The target is a Cytochrome C Planctomycete-type domain-containing protein from unclassified Gammaproteobacteria.

Target sequence: MRHRRSIFGSLILSATVLVLSACDKAPPEPQVSFSKDVQPILARHCLECHAGGEGTKASGLKLTNYDEVMQGTKFGPVIKPGDSLSSTLMILVEGRANSAINMPHGDRPPLSAEEIKTLRLWIEQGAKNN

Starting binder: EPAILRGIAKYANDPRMRRAIRRLIDYVRNNPDPDPSFVNKLYEKFDLDPEDSFFLLQLFVYLRDRKRRRRRDQ

Predicted structure:
Amino acid sequence: MRHRRSIFGSLILSATVLVLSACDKAPPEPQVSFSKDVQPILARHCLECHAGGEGTKASGLKLTNYDEVMQGTKFGPVIKPGDSLSSTLMILVEGRANSAINMPHGDRPPLSAEEIKTLRLWIEQGAKNN
Amino acid sequence: EPAILRGIAKYANDPRMRRAIRRLIDYVRNNPDPDPSFVNKLYEKFDLDPEDSFFLLQLFVYLRDRKRRRRRDQ
Repeated sequence: MRHRRSIFGSLILSATVLVLSACDKAPPEPQVSFSKDVQPILARHCLECHAGGEGTKASGLKLTNYDEVMQGTKFGPVIKPGDSLSSTLMILVEGRANSAINMPHGDRPPLSAEEIKTLRLWIEQGAKNN
Repeated sequence: EPAILRGIAKYANDPRMRRAIRRLIDYVRNNPDPDPSFVNKLYEKFDLDPEDSFFLLQLFVYLRDRKRRRRRDQ
């Protein structure tokens, strides 16, 4: 039998490879929560205008709760679950459209890089009501 | 999607928006990496209001997504 003399050597080498493979596996990205992580970002930057105010009147967009966020505008949704590249919200908050429609409007401060990353990750994870 | 198709129908009797829509469609078709800044060019060229500009952005995203899906499926 081929492994009688080297059983311990072969087993040790195989176990080392398996351990290294397990240690190389990164944990999944932490799940972004709508209620805990996303909604506070919208409240800080968006609800002055998008809770029935002038921004809502112009676009039909309310951002006060999950269902309204996902319903989007009179021209359709601004979030495509699982696809941040196809989510118009990201273009607007990143300032990549034009001065008339980029968000936030006017002299309001832009979202931070961390806030943008949080929104992007939430969308990529399926834009869940979590 | 349905909201985009209804939006295109809204502009059927607006020659300025019909030209802007055609230019956007041609841009996305002919550019391998289309950028949303082109919507800003149309906004300036056609002196669009914010509502019309936002529709073009929604159309841009829809067209780019269709192009991306066709490339993945091939």

No one measured binding for anything below; the structures and the effects of every edit alike are computed predictions.

The first mutant carried F55L and Q58N, and was compared with the starting design, the first incumbent. It probably bound the target much worse, so the incumbent stayed. Both positions are on the binder's helix 4. Phe55 packed against the target's Phe75, and Leu55 still did. Gln58 had hydrogen-bonded to the target's Thr88 and to the backbone of its Phe75, Gly76 and Pro77; Asn58 kept only packing on Phe75. Asparagine is also polar but shorter, so it may not have reached those partners.

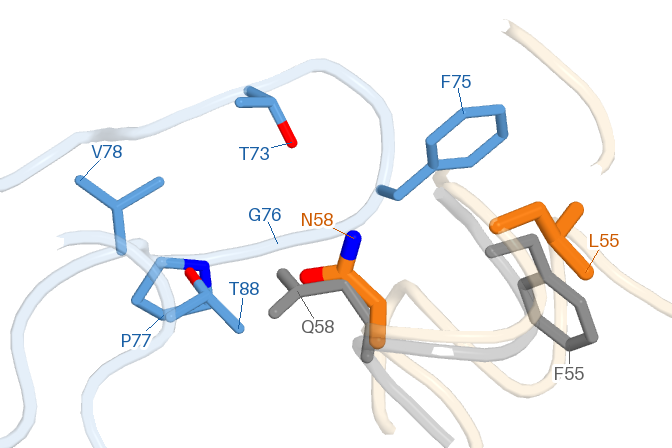
Close-up of F55L and Q58N near the target's Phe75, Gly76, Pro77 and Thr88, with the old side chains gray, the new ones orange and the target's residues blue. These views use one predicted model apiece and draw its polar contacts as dashes; the description keeps to bonds found in a majority of the models.

Next came Q58L, R64M and D65S, all on helix 4. The predicted interaction between the target and this mutant suffered badly, and the incumbent was kept. Leu58 still packed on the target's Phe75 and Thr88 but made none of glutamine's hydrogen bonds. Arg64 had bonded to the backbone of the target's Leu85, and Met64 found no steady contact. Asp65 had formed a salt bridge with the target's Lys80, which uncharged Ser65 could only pack against. A plausible reading is that lost polar and charged contacts outweighed the retained packing, though the three edits can't be separated.

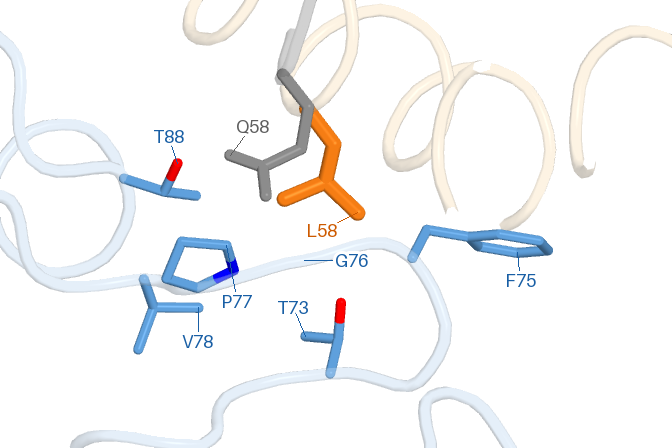
Close-up of Q58L beside the target's Thr73, Phe75, Gly76, Pro77 and Thr88.

The third mutant combined Q58W with V61L. Its predicted effect on binding, judged against the incumbent, was a large reduction, and neither edit was carried forward. Gln58 was the hydrogen-bonding residue already described, while Val61, also on helix 4, packed on the target's Ser86. The model could not place this mutant on the target with any confidence, so there are no new contacts to compare. Tryptophan is much bulkier than glutamine and may simply not have fitted, but V61L could have contributed.

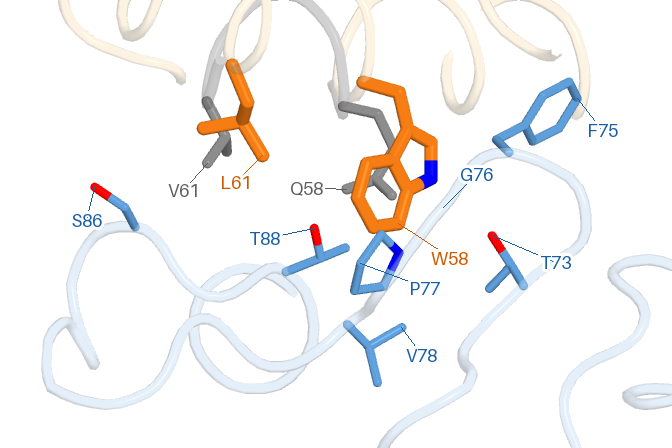
Close-up of Q58W and V61L with the target's Phe75, Gly76, Pro77, Ser86 and Thr88.

For K10L, S53D and F55V, the predicted outcome was a large loss of affinity, and the incumbent stood. Lys10 on helix 1 had only grazed the target's Phe75. On helix 4, Ser53 hydrogen-bonded to the target's Asn98 and Phe55 packed on Phe75. Again no trustworthy placement came out. Valine is smaller than phenylalanine and has no aromatic ring, so weaker packing on Phe75 is one possible cause, but nothing here isolates it.

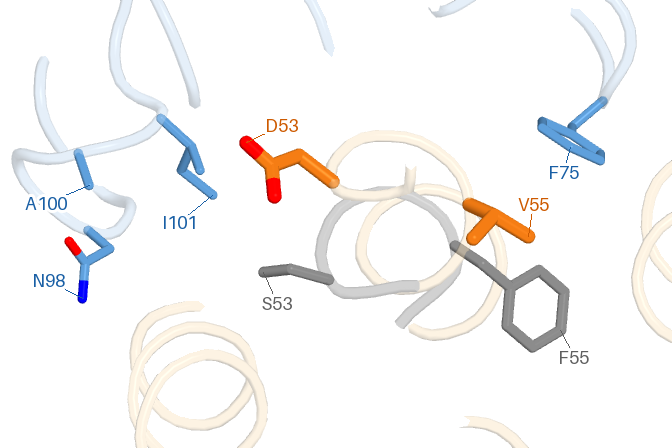
Close-up of S53D and F55V near the target's Phe75, Asn98, Ala100 and Ile101.

With A3L, S53T and F54Y engineered into the binder, the target was expected to find it a much looser partner. The incumbent remained. Leu3, on helix 1, packed on the target's Phe75 and Gly76, where Ala3 had touched only Phe75. Thr53 gave up the hydrogen bond to the target's Asn98 and packed on Ile101. Phe54 had packed on the target's Thr73, Phe75 and Leu92; Tyr54 kept Leu92, added Ile101 and Met103, and bonded to the backbone of Ile101. Elsewhere, Gln58 lost its bonds to Thr88 and the Phe75 backbone. Perhaps the larger side chains shifted the helix away from its better contacts.

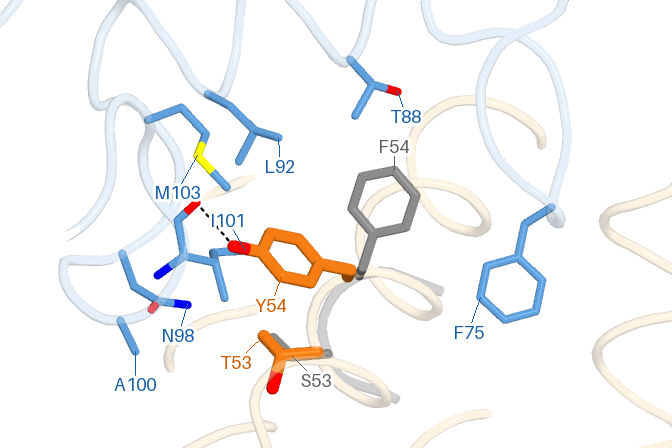
Close-up of S53T and F54Y around the target's Leu92, Asn98, Ile101 and Met103.

The next mutant held E51K and D65V, both on helix 4. Its predicted binding outcome, with the incumbent as the point of comparison, was a plain loss, and both edits were dropped. Glu51 had made a salt bridge with the target's Lys74 and packed on Phe75; Lys51 held no steady contact. Asp65 had paired with the target's Lys80 and hydrogen-bonded to Ser86, whereas Val65 just grazed both. The likely reason is charge: lysine is positive like Lys74, and valine has no charge to offer Lys80.

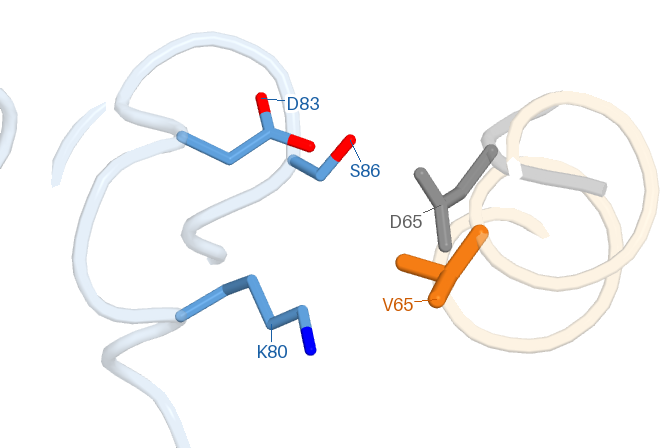
Close-up of D65V with the target's Lys80, Asp83 and Ser86.

V39Q, Q58A and R69Y followed. This mutant probably bound the target much worse, leaving the incumbent in place. Val39 on helix 3 had no steady contact, and Gln39 only skimmed the target's Ala97, Asn98 and Ile101. Ala58 packed on Phe75 but, being small and nonpolar, could not replace glutamine's hydrogen bonds. Arg69 on helix 4 had sat near the like-charged Lys80 of the target; Tyr69 touched nothing steadily. Glu51 also lost its packing on Lys74 and Phe75. The loss of Gln58's polar contacts is the clearest candidate, though not an isolated one.

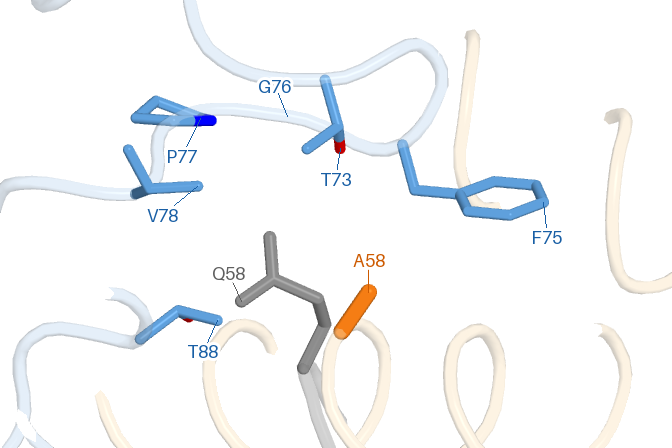
Close-up of Q58A by the target's Thr73, Phe75, Gly76, Pro77 and Thr88.

The mutant after that paired P36V on helix 3 with F54M on helix 4. The predicted interaction with the target benefited plainly, so both edits went into a new incumbent. Pro36 had packed on the target's Ile91, while Val36 packed on Arg96. Met54 kept Phe54's packing on Thr73 and Leu92 but not on Phe75. Nearby, the binder's Asn40 gained hydrogen bonds to the backbone of the target's Arg96 and Ala97. Gln58 lost two of its bonds, those to Thr88 and the Phe75 backbone. The new Asn40 bonds may have more than paid for that; which edit brought them is unknown.

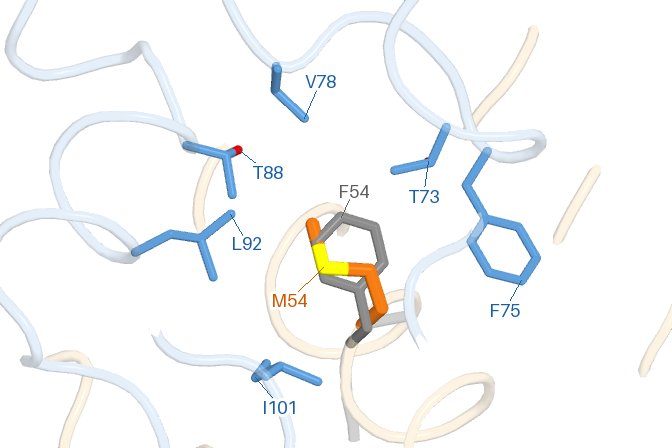
Close-up of F54M near the target's Thr73, Phe75, Thr88, Leu92 and Ile101.

R29A, Y43I and K67A were then tried on that new incumbent. Judged against it, their predicted effect on binding was a plain improvement, and all three were carried forward. Arg29 on helix 2 and Lys67 on helix 4 had no steady contact with the target, before or after. On helix 3, Tyr43 had packed on the target's Asn98 and Ala100; Ile43 kept Asn98 only. Asn40 lost its bond to the Ala97 backbone, and Ser53 its bond to Asn98. The contacts do not explain this gain.

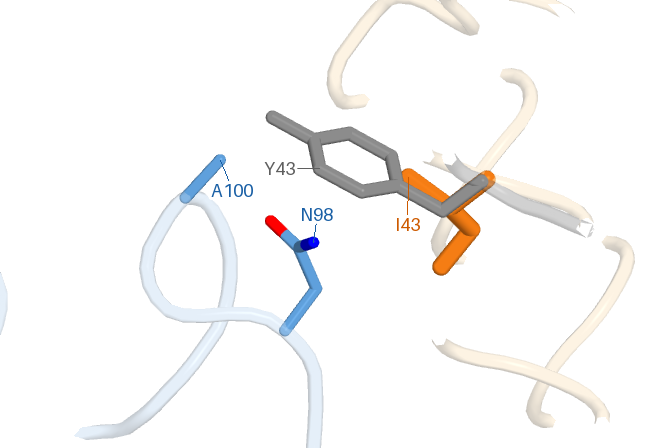
Close-up of Y43I with the target's Asn98 and Ala100.

For Y11H and V36A, the predicted outcome was a plain loss of affinity, and the incumbent held. Tyr11 on helix 1 had merely brushed the target's Phe75, and His11 made no steady contact. Val36 had packed on Arg96; Ala36 only grazed Arg96 and Ile91. Alanine is smaller than valine, so thinner packing there is a reasonable guess, with Y11H as a possible accomplice.

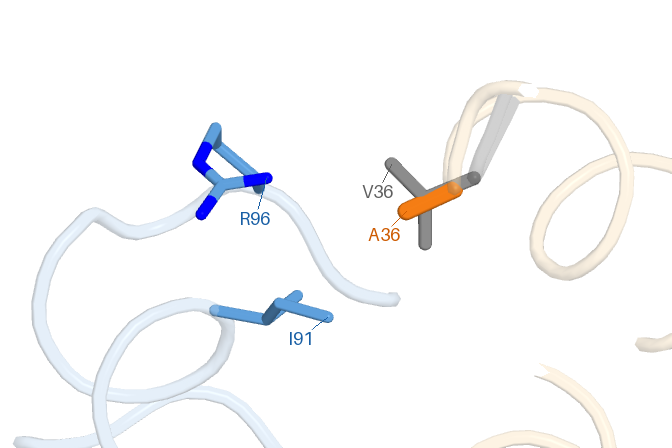
Close-up of V36A, tried with Y11H, beside the target's Ile91 and Arg96.

V36A came back, this time with E44K. With these two edits in the binder, the target was expected to find it a looser partner, by a plain margin, and the incumbent was unchanged. Ala36 again only grazed Ile91 and Arg96. Residue 44, on helix 3, lightly touched the target's Asn98 both as glutamate and as lysine. The repeat loss with a different companion adds suspicion to V36A, without proving it.

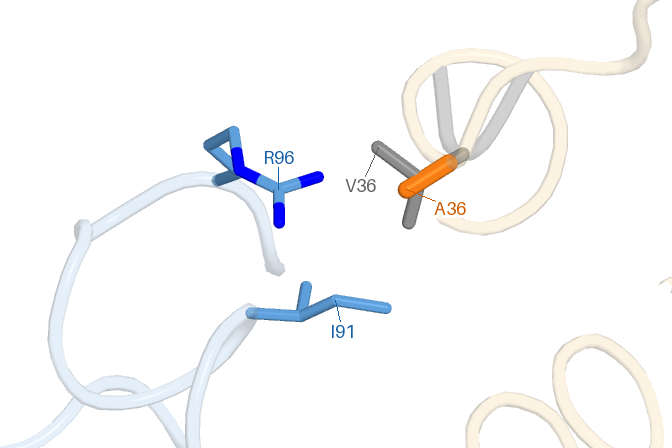
Close-up of V36A, tried with E44K, beside the target's Ile91 and Arg96.

E51L, Q58P and R69K made up the next mutant. Its predicted binding outcome against the incumbent was a large loss, and nothing was carried over. Glu51 still had its salt bridge with the target's Lys74. In this incumbent, Gln58 hydrogen-bonded to Thr73 and to the backbone of Gly76 and Pro77. The mutant had no reliable predicted placement. Proline tends to disrupt the middle of a helix, which may be the main trouble, although E51L also removed a useful charge.

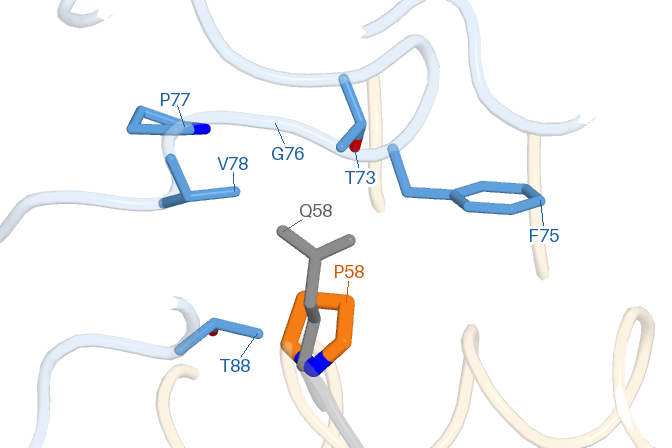
Close-up of Q58P near the target's Thr73, Phe75, Gly76, Pro77 and Thr88.

Then came N40T and Q58T. This mutant probably bound much worse, and the incumbent survived. Asn40, on helix 3, had bonded to the backbone of the target's Arg96 and Asn98; Thr40 bonded to that of Ala97 instead. Thr58 packed on Phe75 but made no hydrogen bonds. Threonine is polar but shorter than glutamine, so reach may again have been the problem. Met54 gained packing on Phe75 and Ile101, evidently not enough to compensate.

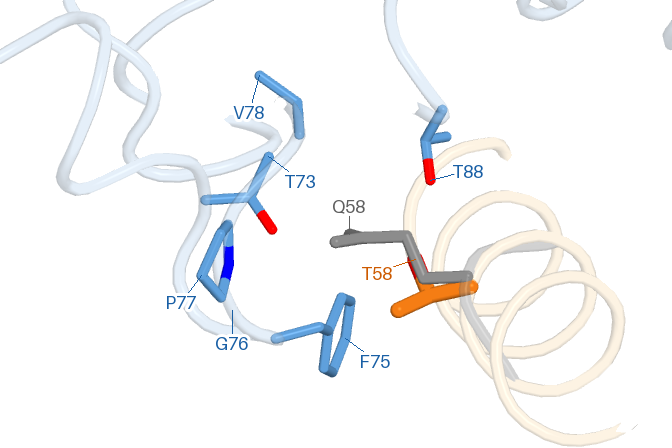
Close-up of Q58T with the target's Thr73, Phe75, Gly76, Pro77 and Thr88.

The following mutant carried P50H, F55L and D65N, all on helix 4. Its predicted interaction with the target suffered heavily, and the incumbent stayed. His50 packed on the target's Ala58 and Ile101, where Pro50 had only grazed Ile101. Leu55 still packed on Phe75. Asn65 kept the hydrogen bond to Ser86 but lost the salt bridge with Lys80. Since asparagine is uncharged, that missing attraction is a sensible suspect among the three edits.

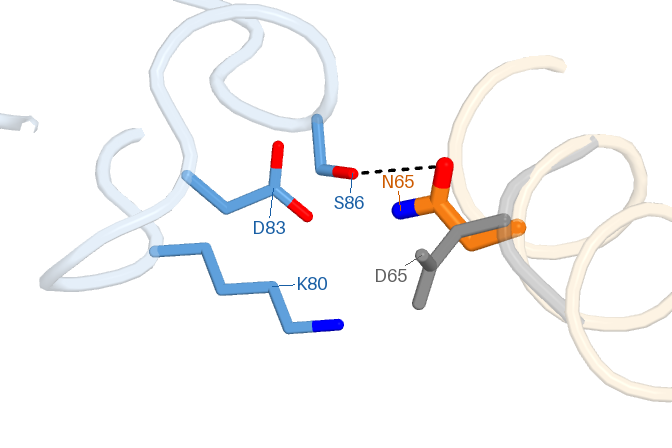
Close-up of D65N near the target's Lys80, Asp83 and Ser86.

Q58I and R64K were next. Their predicted effect, judged against the incumbent, was a large reduction, and neither was adopted. Ile58 packed on the target's Thr73 and Phe75, but as a nonpolar residue it made no hydrogen bonds. Lys64 kept arginine's positive charge yet only grazed Ser86, losing the bond to the Leu85 backbone. Once more, greasy contact at position 58 did not appear to replace polar contact.

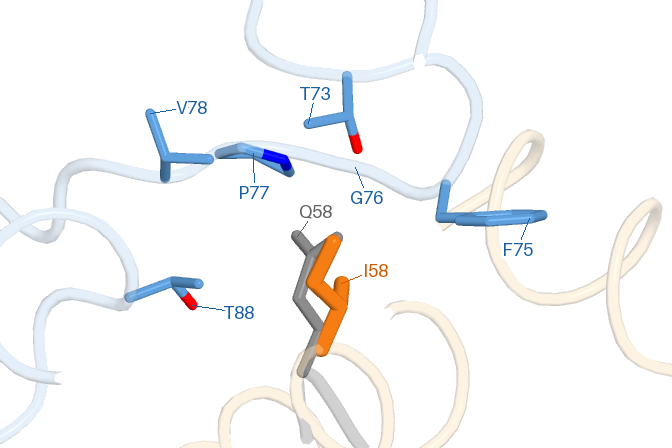
Close-up of Q58I beside the target's Thr73, Phe75, Gly76, Pro77 and Thr88.

For R64L, D65E and R68Q, the predicted outcome was a plain loss of affinity, so the incumbent remained. Leu64 grazed Ser86 and lost the bond to the Leu85 backbone. Glu65 packed on Lys80 without the salt bridge or the Ser86 hydrogen bond that Asp65 had made. Arg68 had packed on Leu85 and bonded to Ser86; Gln68 bonded to Lys80 instead. Glutamate has aspartate's charge but is longer, so size may matter here as well as charge.

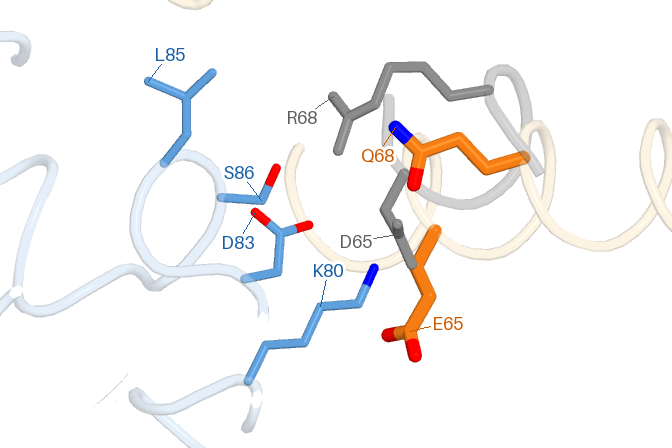
Close-up of D65E and R68Q with the target's Lys80, Asp83, Leu85 and Ser86.

K10E, V36Y and I43M were combined next. With them in place, the target was expected to find the binder a much looser partner, and the incumbent was retained. Glu10 removed a like-charge approach to the target's Lys74 but only grazed Phe75. Tyr36 packed on Ile91 and hydrogen-bonded to Arg96, and Met43 still packed on Asn98. Those local contacts look reasonable. The losses lay on helix 4, where Gln58 and Val61 stopped packing on Thr88 and Arg64 lost its backbone bond. Bulky Tyr36 may have disturbed the fit.

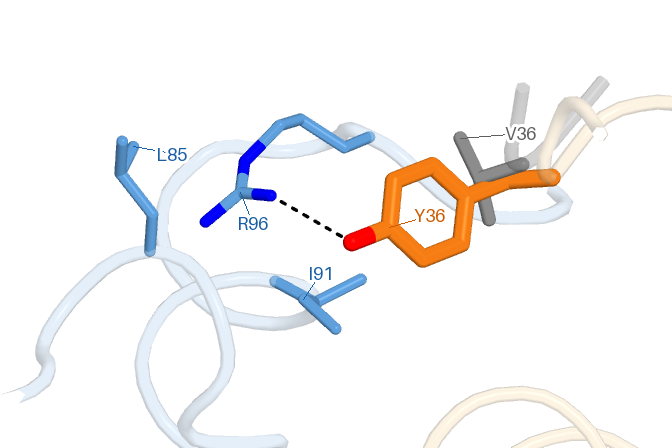
Close-up of V36Y near the target's Leu85, Ile91 and Arg96.

Another helix 4 set was L57F, R64D and R68I. Its predicted binding outcome against the incumbent was a large loss, and the incumbent was untouched. Leu57 had packed on the target's Thr88, Ile91, Leu92 and Ile101, a largely greasy patch. No dependable placement was predicted for the mutant. Phenylalanine may be too large for that patch, but both arginine contacts were put at risk too, so the blame can't be assigned.

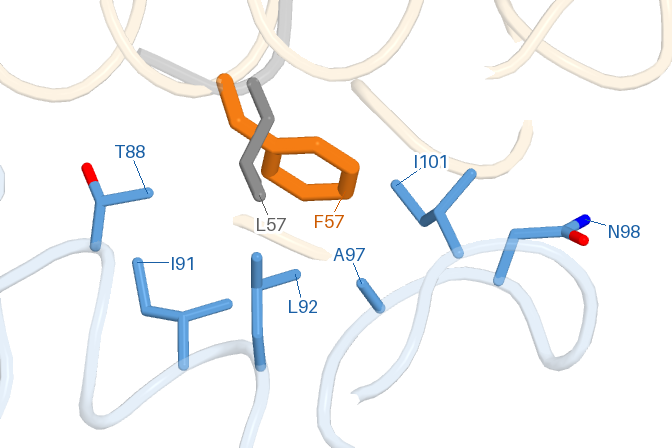
Close-up of L57F around the target's Thr88, Ile91, Leu92 and Ile101.

The last mutant held F55Y, V61A and R68D. It probably bound the target much worse, and the incumbent stood. Tyr55 still packed on Phe75. Ala61 only skimmed Ser86 and Thr88, which Val61 had packed against. Asp68 sat near the target's Asp83, and two negative charges repel, which is the most straightforward suspect.

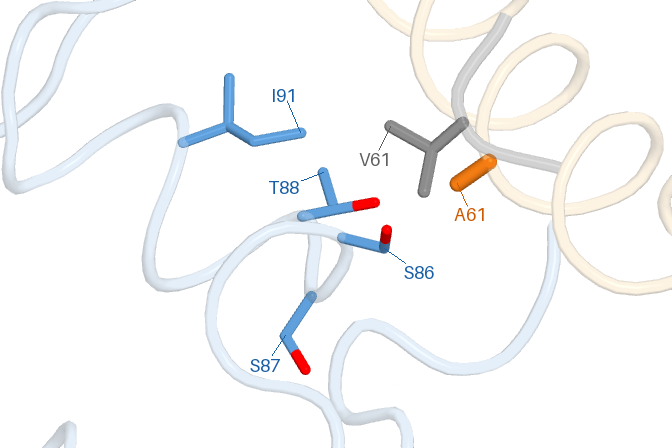
Close-up of V61A with the target's Ser86, Ser87, Thr88 and Ile91.

The overall best was therefore the incumbent carrying P36V, F54M, R29A, Y43I and K67A, with a large predicted gain over the starting design.

Final binder: EPAILRGIAKYANDPRMRRAIRRLIDYVANNPDPDVSFVNKLIEKFDLDPEDSMFLLQLFVYLRDRARRRRRDQ

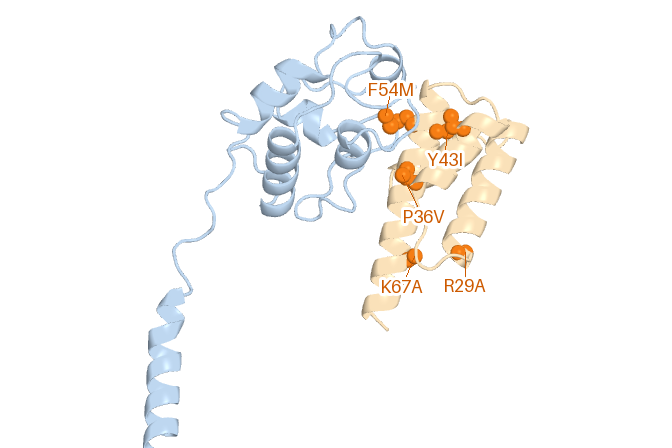
The whole final complex, with the target pale blue, the binder pale orange and the side chains that differ from the start shown as orange spheres.

As for what this target wants, the predictions favor a helix 4 that mixes polar, charged and greasy contacts. Position 58 should stay glutamine: shorter, nonpolar, bulky and proline replacements all came with large losses, though always alongside other edits. Keep a negative charge at 51 for Lys74, and aspartate at 65 for Lys80; even glutamate at 65 was in a losing set. Arginine looks preferable at 64 and 68, and a negative charge at 68 is best avoided beside Asp83. Leucine at 57, valine at 61 and phenylalanine at 55 supply the packing, and no set that changed them was favored.

On helix 3, asparagine at 40 reaches the target's backbone, and a mid-sized greasy residue seems to suit 36: valine was in a winning pair, while alanine and tyrosine were in losing sets. Isoleucine at 43 and methionine at 54 also arrived in winning sets, but neither was tested alone. Above all, the predictions warn against trading helix 4's polar and charged contacts for extra grease.